The target was the crossover junction endodeoxyribonuclease RuvC.

Target sequence: MGILKAASSKKNLRPCVIGIDPGLANTGYGIISFSNNRFECIEYGSISTEPHLLQGERLLKIFDKVSELIEKYRPKEAGIETLYFAKNATSAMSVSEARGVVLLALAQGGVRVGEYAPNSIKKAVTGIAQAEKRQVQEAVKLILGLKEIPRPDHAADALAAAITKINLGDVGEVRAYV

Starting minibinder sequence: VKLAPRFRIVLRQFANNYDGADEATKQDLKSLISIMIKAIGNDDPDDAAALKEFYDLVDAAEDDDEIEEIMEWLRQ

In silico complex, binder last:
Amino acid sequence: MGILKAASSKKNLRPCVIGIDPGLANTGYGIISFSNNRFECIEYGSISTEPHLLQGERLLKIFDKVSELIEKYRPKEAGIETLYFAKNATSAMSVSEARGVVLLALAQGGVRVGEYAPNSIKKAVTGIAQAEKRQVQEAVKLILGLKEIPRPDHAADALAAAITKINLGDVGEVRAYV
Amino acid sequence: VKLAPRFRIVLRQFANNYDGADEATKQDLKSLISIMIKAIGNDDPDDAAALKEFYDLVDAAEDDDEIEEIMEWLRQ
């Protein structure tokens, strides 16, 4: 794995945001460009890792793919959900490991990261902080004008985080909600 | 119809992302409004009532021109 080039050079990349929904078995990702108050969904998907692989191999696969997406799209910003560990410690540990690897890849790529509470994502996408995850996923489809709810569910959740980053913005730039 | 800002922002984003103003657009808009109504449940009855009123306005649109008027209103 090489260091990302500081002087990538001649590509005219659209400004875009990457959303990530970390998980050891499945990490969702979504790439959205935003200009002129308009979202364009560029790519989304999931990074799957098989349970028979060693933990380090699964984490490496996630790191490599996220790094590849950063090199390809050169996003300036990323949206990711803040961890919420109320109910399942085992699940939370594996999500935390995947999240750490994602954050490492984003940091290596110089990507500014916004972390958002689950209710902030729900509110940014539906207007309702208490919306159910399925309602958020359906709203993502409708807002982005997609033909179907993005599959797998992790990709829809990642797109929701990207939308939230755009809507809640970075210091000095106001987007979607005004 | 007066919609709370939290919904107006989302509906404006929807409208900004659609080029067309046809029956499929109308059905997608109705679906988004329905998601909002269901998610409110019993918590904000004035907001739910306003959303239901807007849903009925959208449902009543009979042609592409009427749908486009609604979409332009949302973009404001």

Every structure and outcome here reflects a computer model's view of the interface, not a laboratory measurement.

The first variant changed binder phenylalanine 14 to glutamate and tyrosine 18 to histidine. Phe14, in the first helix, grazed target Leu142, while Tyr18, in the following loop, hydrogen-bonded to that leucine's backbone and rested on target Gly145. Introducing these edits sharply lowered predicted affinity. No reliable pose emerged. A charge beside the greasy leucine may have been costly, though either edit could have been responsible.

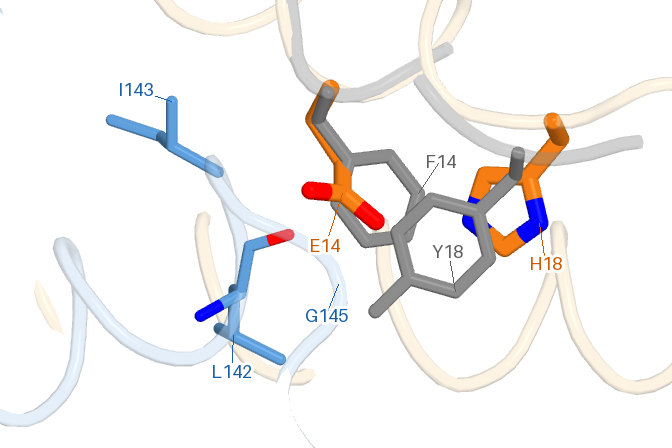
Tyrosine 18 to histidine and phenylalanine 14 to glutamate near target Leu142, Ile143 and Gly145, with old side chains gray, new ones orange and target residues blue. In every panel, a dashed line is a polar contact in that particular model; the text goes by what most predictions agree on, which may be fewer bonds.

The starting design remained the baseline and received isoleucine 9 to valine, asparagine 17 to isoleucine and aspartate 28 to methionine. Ile9 had no stable contact, Asn17 hydrogen-bonded to the backbone of target Phe39 and Ile143, and Asp28, in the second helix, touched target Leu142. In simulations, this variant was predicted to bind far less favorably than the baseline. Its placement was uncertain, possibly because isoleucine's side chain cannot form hydrogen bonds.

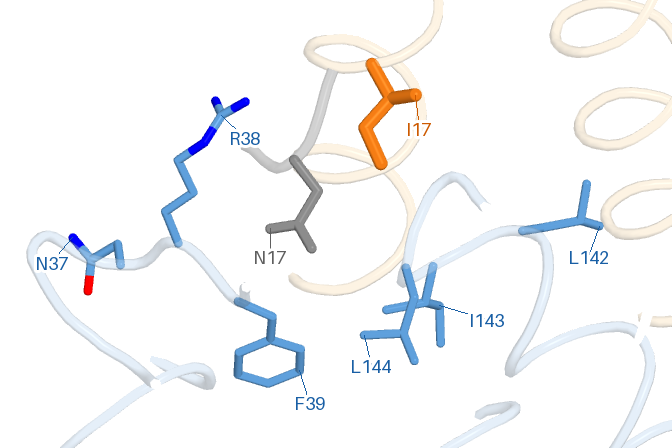
Asparagine 17 to isoleucine, overlaid on the baseline pose near target Phe39 and Ile143.

Next came isoleucine 9 to leucine, asparagine 17 to tryptophan and methionine 36 to leucine. Alongside the idle Ile9 and hydrogen-bonding Asn17, this altered a second-helix residue lying against target Ile128. The computed verdict was strongly detrimental. The model found no convincing arrangement. Tryptophan may have been too bulky so close to the target backbone, but its effect was not isolated.

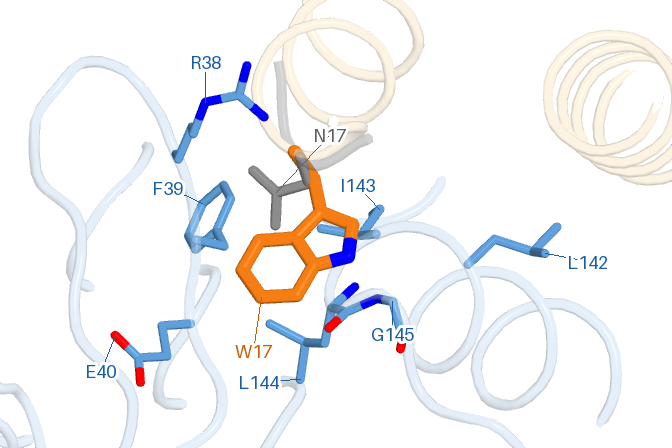
Asparagine 17 to tryptophan near target Phe39, Ile143 and Leu144.

A single edit, phenylalanine 14 to tyrosine, added a hydroxyl to the ring that brushed target Leu142. Introducing it lowered predicted affinity. Tyr14 packed against the leucine but gained no hydrogen bond, suggesting that a polar group without a partner suited this nonpolar spot poorly.

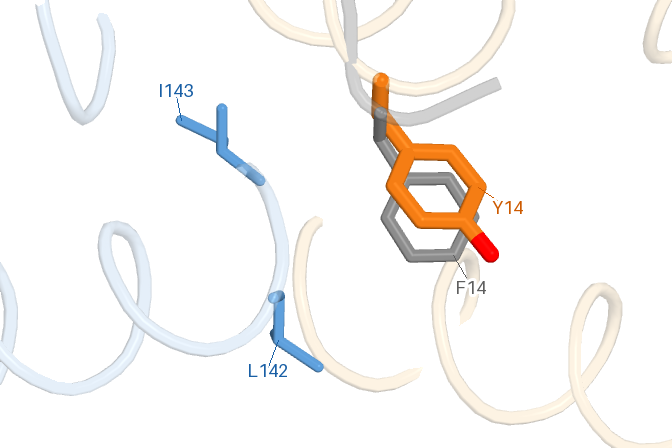
Phenylalanine 14 to tyrosine beside target Leu142 and Ile143.

Another variant combined arginine 12 to leucine, glutamine 13 to leucine and phenylalanine 14 to aspartate. Arg12 had no lasting contact, Gln13 hydrogen-bonded to the backbone of target Asn37 and leaned on target Phe39, and Phe14 skimmed target Leu142. Modelled binding was much less favorable than the baseline's. No dependable pose formed, perhaps because the edits both removed a hydrogen-bonding amide and put a charge near hydrophobic side chains.

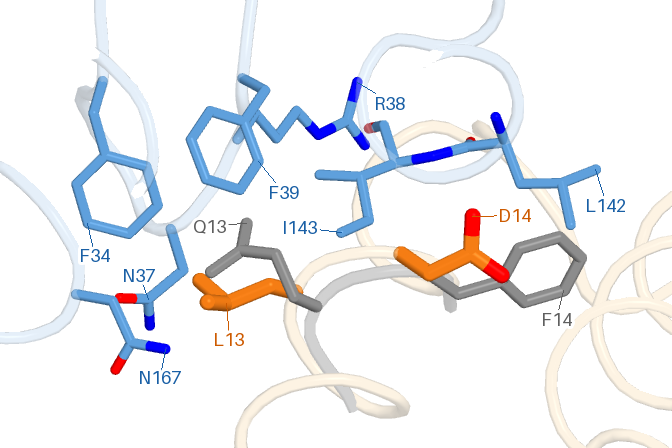
Glutamine 13 to leucine and phenylalanine 14 to aspartate near target Asn37, Phe39 and Leu142.

Glutamine 13 to isoleucine was then paired with phenylalanine 14 to aspartate, again replacing the residues facing target Asn37, Phe39 and Leu142. The prediction judged the pair highly detrimental. The pose was again unresolved. Arg12 was intact, so its loss was not needed for such a drop, but positions 13 and 14 remained entangled.

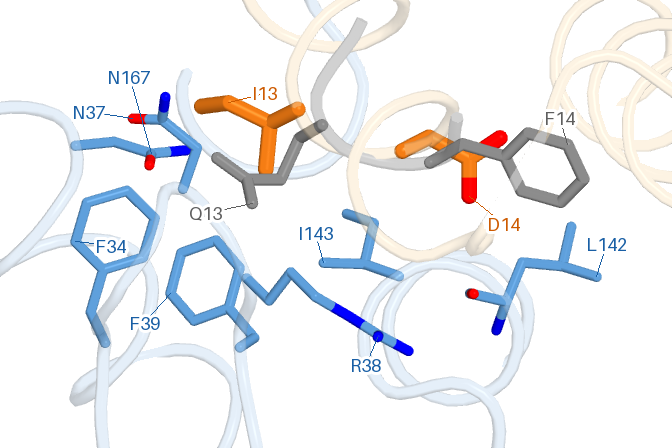
Glutamine 13 to isoleucine and phenylalanine 14 to aspartate near target Asn37, Phe39 and Leu142.

In the second helix, alanine 39 to tyrosine enlarged a residue nestled against target Ile128 and Ala131. This edit reduced predicted affinity. Tyr39 kept those neighbors, reached target Gln135 and hydrogen-bonded to target Glu132, while binder Ile35 gained target Thr126. However, binder Ser31 lost target Leu142 and binder Met36 lost target Ile128. The large ring probably shifted the helix, costing more than its new contacts repaid.

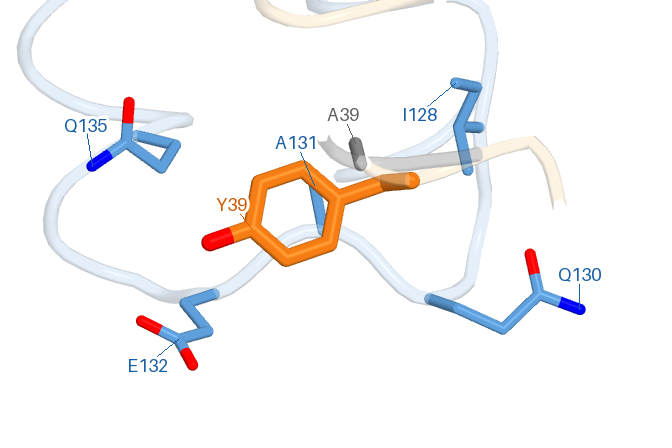
Alanine 39 to tyrosine among target Ile128, Ala131, Glu132 and Gln135.

Asparagine 17 to threonine altered the residue that touched target Phe39 and bonded to the backbone there and at target Ile143. In simulations, the variant was predicted to bind more favorably than the baseline. Thr17 retained the Ile143 bond and packed against target Ile143 and Leu144, and binder Arg6 gained a bond to the backbone of target Gly127. Threonine's hydroxyl and methyl likely served the polar backbone and greasy side chains together. This variant became the baseline.

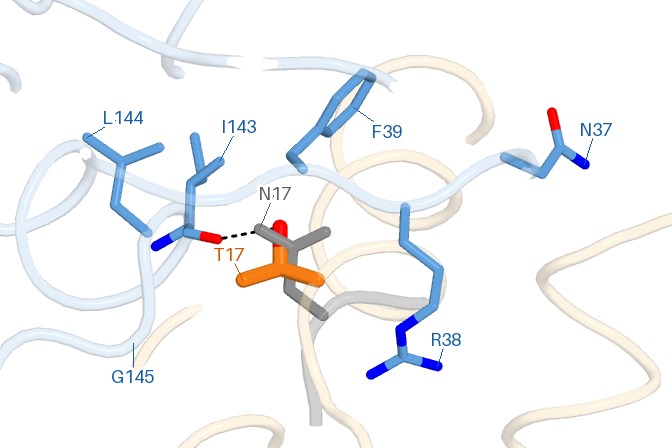
Asparagine 17 to threonine near target Phe39, Ile143 and Leu144.

Onto it went glutamine 13 to asparagine, asparagine 16 to glutamine and serine 31 to alanine. Gln13 now touched target Phe39 and Ile143 and hydrogen-bonded to target Asn167; Asn16 lay against target Asn37 and Phe39; Ser31 met target Leu142. The computed verdict was beneficial. Asn13 kept the Asn167 bond, Gln16 reached target Phe34 and hydrogen-bonded to target Asn37, and Ala31 stayed on the leucine. Resized amides and a less polar residue 31 may each have helped. All three edits were carried forward.

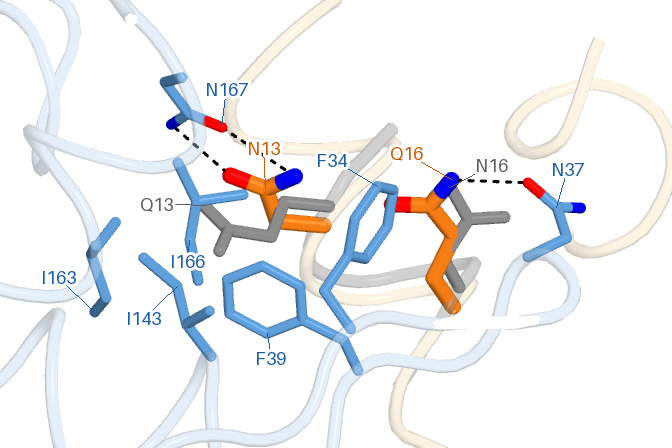
Glutamine 13 to asparagine and asparagine 16 to glutamine near target Phe34, Asn37, Phe39 and Asn167.

The following variant changed phenylalanine 14 to valine, tyrosine 18 to phenylalanine and aspartate 19 to phenylalanine. Phe14 grazed target Leu142 and Ile143, Tyr18 bonded to the Leu142 backbone, and Asp19 formed a salt bridge with target Arg38. Introducing these edits left predicted affinity about unchanged. Val14, Phe18 and Phe19 packed on target Ile143, Gly145 and Arg38, respectively. Nonpolar contact may have offset the lost hydrogen bonds and salt bridge. The baseline stood.

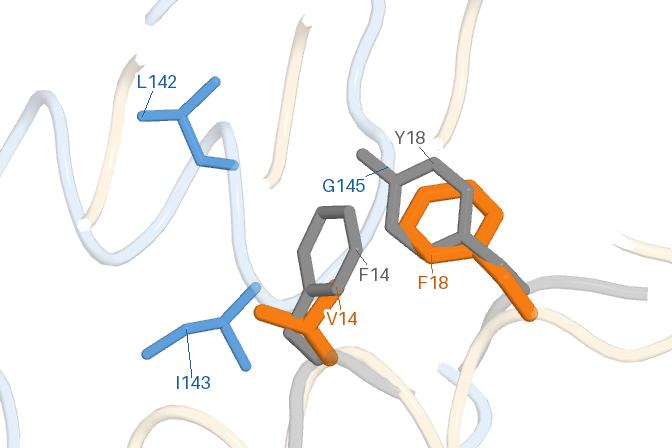
Tyrosine 18 to phenylalanine and phenylalanine 14 to valine near target Leu142, Ile143 and Gly145.

Asparagine 13 to histidine, phenylalanine 14 to arginine and aspartate 28 to glycine came next. Asn13 contacted target Phe39 and Asn167, and the other two bordered target Leu142. This variant was modelled to bind far less favorably than the baseline. His13 preserved its contacts and Arg14 bonded to the Leu142 backbone, but binder Tyr18 lost its bond there and Gly28 hardly reached the leucine. Arginine may have displaced the tyrosine, and glycine may have loosened the second helix.

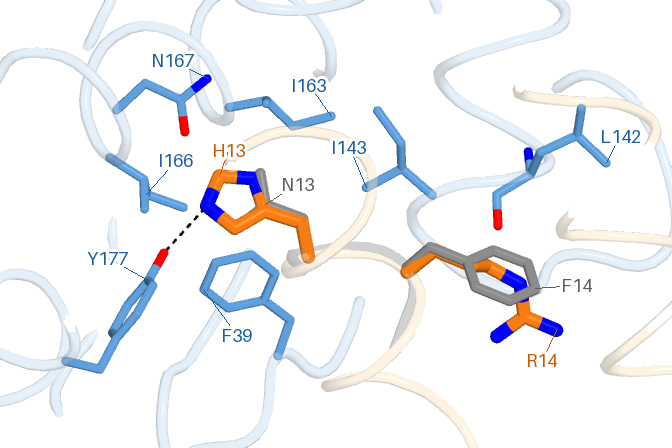
Asparagine 13 to histidine and phenylalanine 14 to arginine near target Phe39, Leu142, Ile143 and Asn167.

Aspartate 19 to threonine, on its own, replaced the loop's salt-bridge partner for target Arg38. The computed effect was severely detrimental. No trustworthy pose remained. Threonine plausibly offered the arginine neither a negative charge nor the broad face that phenylalanine had presented.

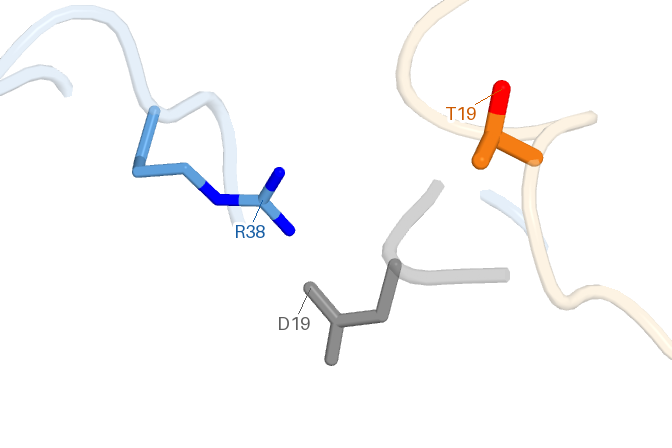
Aspartate 19 to threonine, overlaid on the baseline pose beside target Arg38.

Aspartate 19 to glutamate lengthened the same partner of target Arg38 while keeping its charge. Introducing it greatly lowered predicted affinity. The binder could not be placed with confidence, so charge alone was evidently insufficient. Aspartate's reach or its effect on loop shape may have mattered, though no contacts were available to settle this.

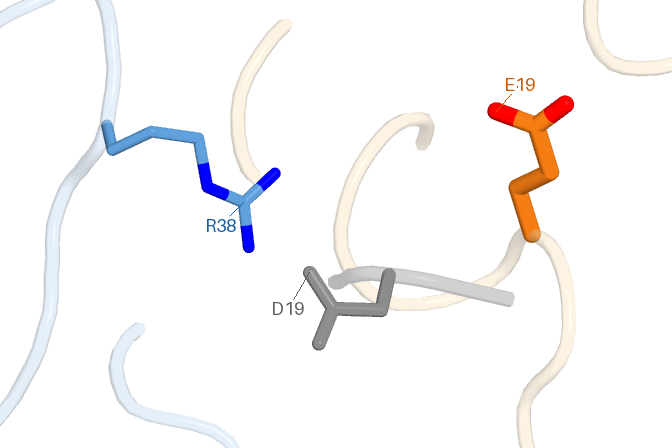
Aspartate 19 to glutamate, overlaid on the baseline pose beside target Arg38.

A further variant joined phenylalanine 7 to tryptophan, isoleucine 9 to leucine and alanine 39 to isoleucine. Phe7 sat on target Gly127 and Ile128, Ile9 now touched target Asn167, and Ala39 met target Ile128 and Ala131. Computed binding fell far below the baseline's. The pose was indeterminate. Enlarging two residues around Ile128 may have crowded it, although no single edit could be blamed.

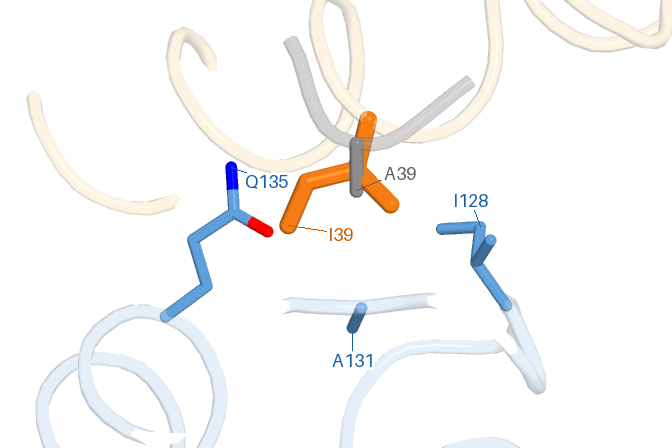
Alanine 39 to isoleucine, overlaid on the baseline pose near target Ile128, Ala131 and Gln135.

Alanine 39 to glycine removed the methyl group resting on target Ile128 and Ala131. The predicted verdict was strongly detrimental. No clear pose survived. Glycine gives up packing and tends to destabilize helices; considered with tyrosine and isoleucine, it suggested a snug site sized for alanine.

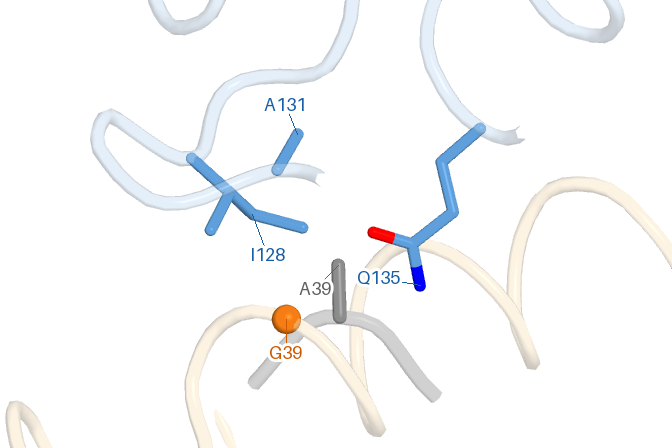
Alanine 39 to glycine near target Ile128, Ala131 and Gln135.

Arginine 6 to glutamine was combined with tyrosine 18 to arginine. Arg6 hydrogen-bonded to the backbone of target Gly127, while Tyr18 bonded to that of target Leu142 and touched target Gly145. Introducing the pair raised predicted affinity. Gln6 packed against target Lys123 and Gly127, and Arg18 bonded to the backbone of both target Leu142 and Ile143. Arginine likely suited the carbonyls exposed at this target helix's end, and glutamine may have eased repulsion from the lysine. Their shares could not be separated, and both entered the baseline.

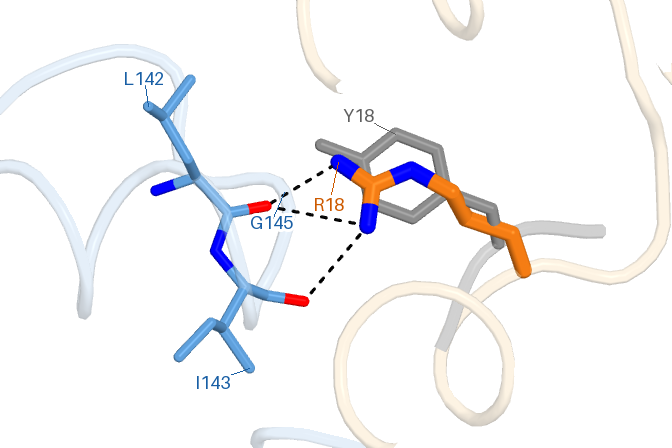
Tyrosine 18 to arginine near target Leu142, Ile143 and Gly145.

Glutamine 16 to leucine replaced a residue that hydrogen-bonded to target Asn37 and packed against it and target Phe39. In simulations, the variant was predicted to bind about as favorably as the baseline. Leu16 lost the side-chain bond but still touched Asn37 and kept a backbone-to-backbone bond with Phe39, while binder Leu32 gained target Ile143. The amide thus seemed dispensable. The edit was not retained.

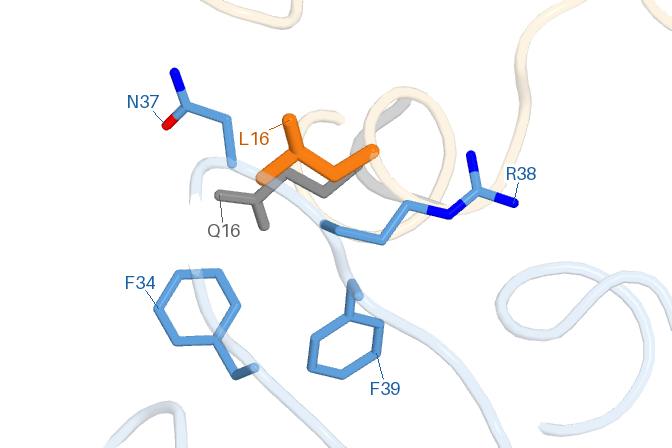
Glutamine 16 to leucine near target Phe34, Asn37 and Phe39.

The best design therefore carried Gln6, Asn13, Gln16, Thr17, Arg18 and Ala31. It had a confidently modelled interface and was predicted to bind far better than the starting design.

Final sequence: VKLAPQFRIVLRNFAQTRDGADEATKQDLKALISIMIKAIGNDDPDDAAALKEFYDLVDAAEDDDEIEEIMEWLRQ

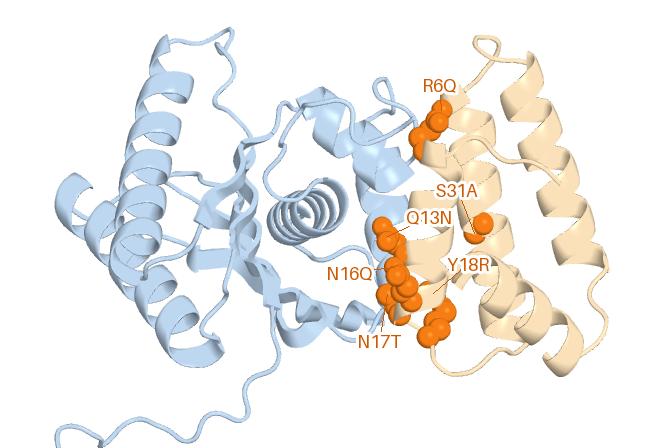
The final complex, with the target pale blue, the binder pale orange and side chains differing from the start as orange spheres.

Against this target, the predictions favored hydrophobic packing edged by well-placed hydrogen bonds. Binder Phe7, Met36, Ala39 and Ile40 gathered around target Ile128, and binder Val10 covered target Val125, Thr126 and Ile143. Binder Phe14, Asp28, Ala31 and Leu32 surrounded target Leu142. Position 39 did best as alanine, and position 14 as a nonpolar residue.

Among the binder's polar contacts, the predictions favored a small amide at 13 facing target Asn167, threonine at 17 for the backbone and side chains around target Ile143, and aspartate at 19 opposite target Arg38. Arginine at 18, bonding to the target backbone, was favored together with glutamine at 6. Position 16 accepted glutamine or leucine.

The predictions disfavored tyrosine or glycine at binder position 39, tyrosine at 14, and threonine or glutamate at 19. Charges at 14, wholly nonpolar side chains at 13 and large hydrophobic ones at 17 also looked worth avoiding, though these were seen only alongside other edits.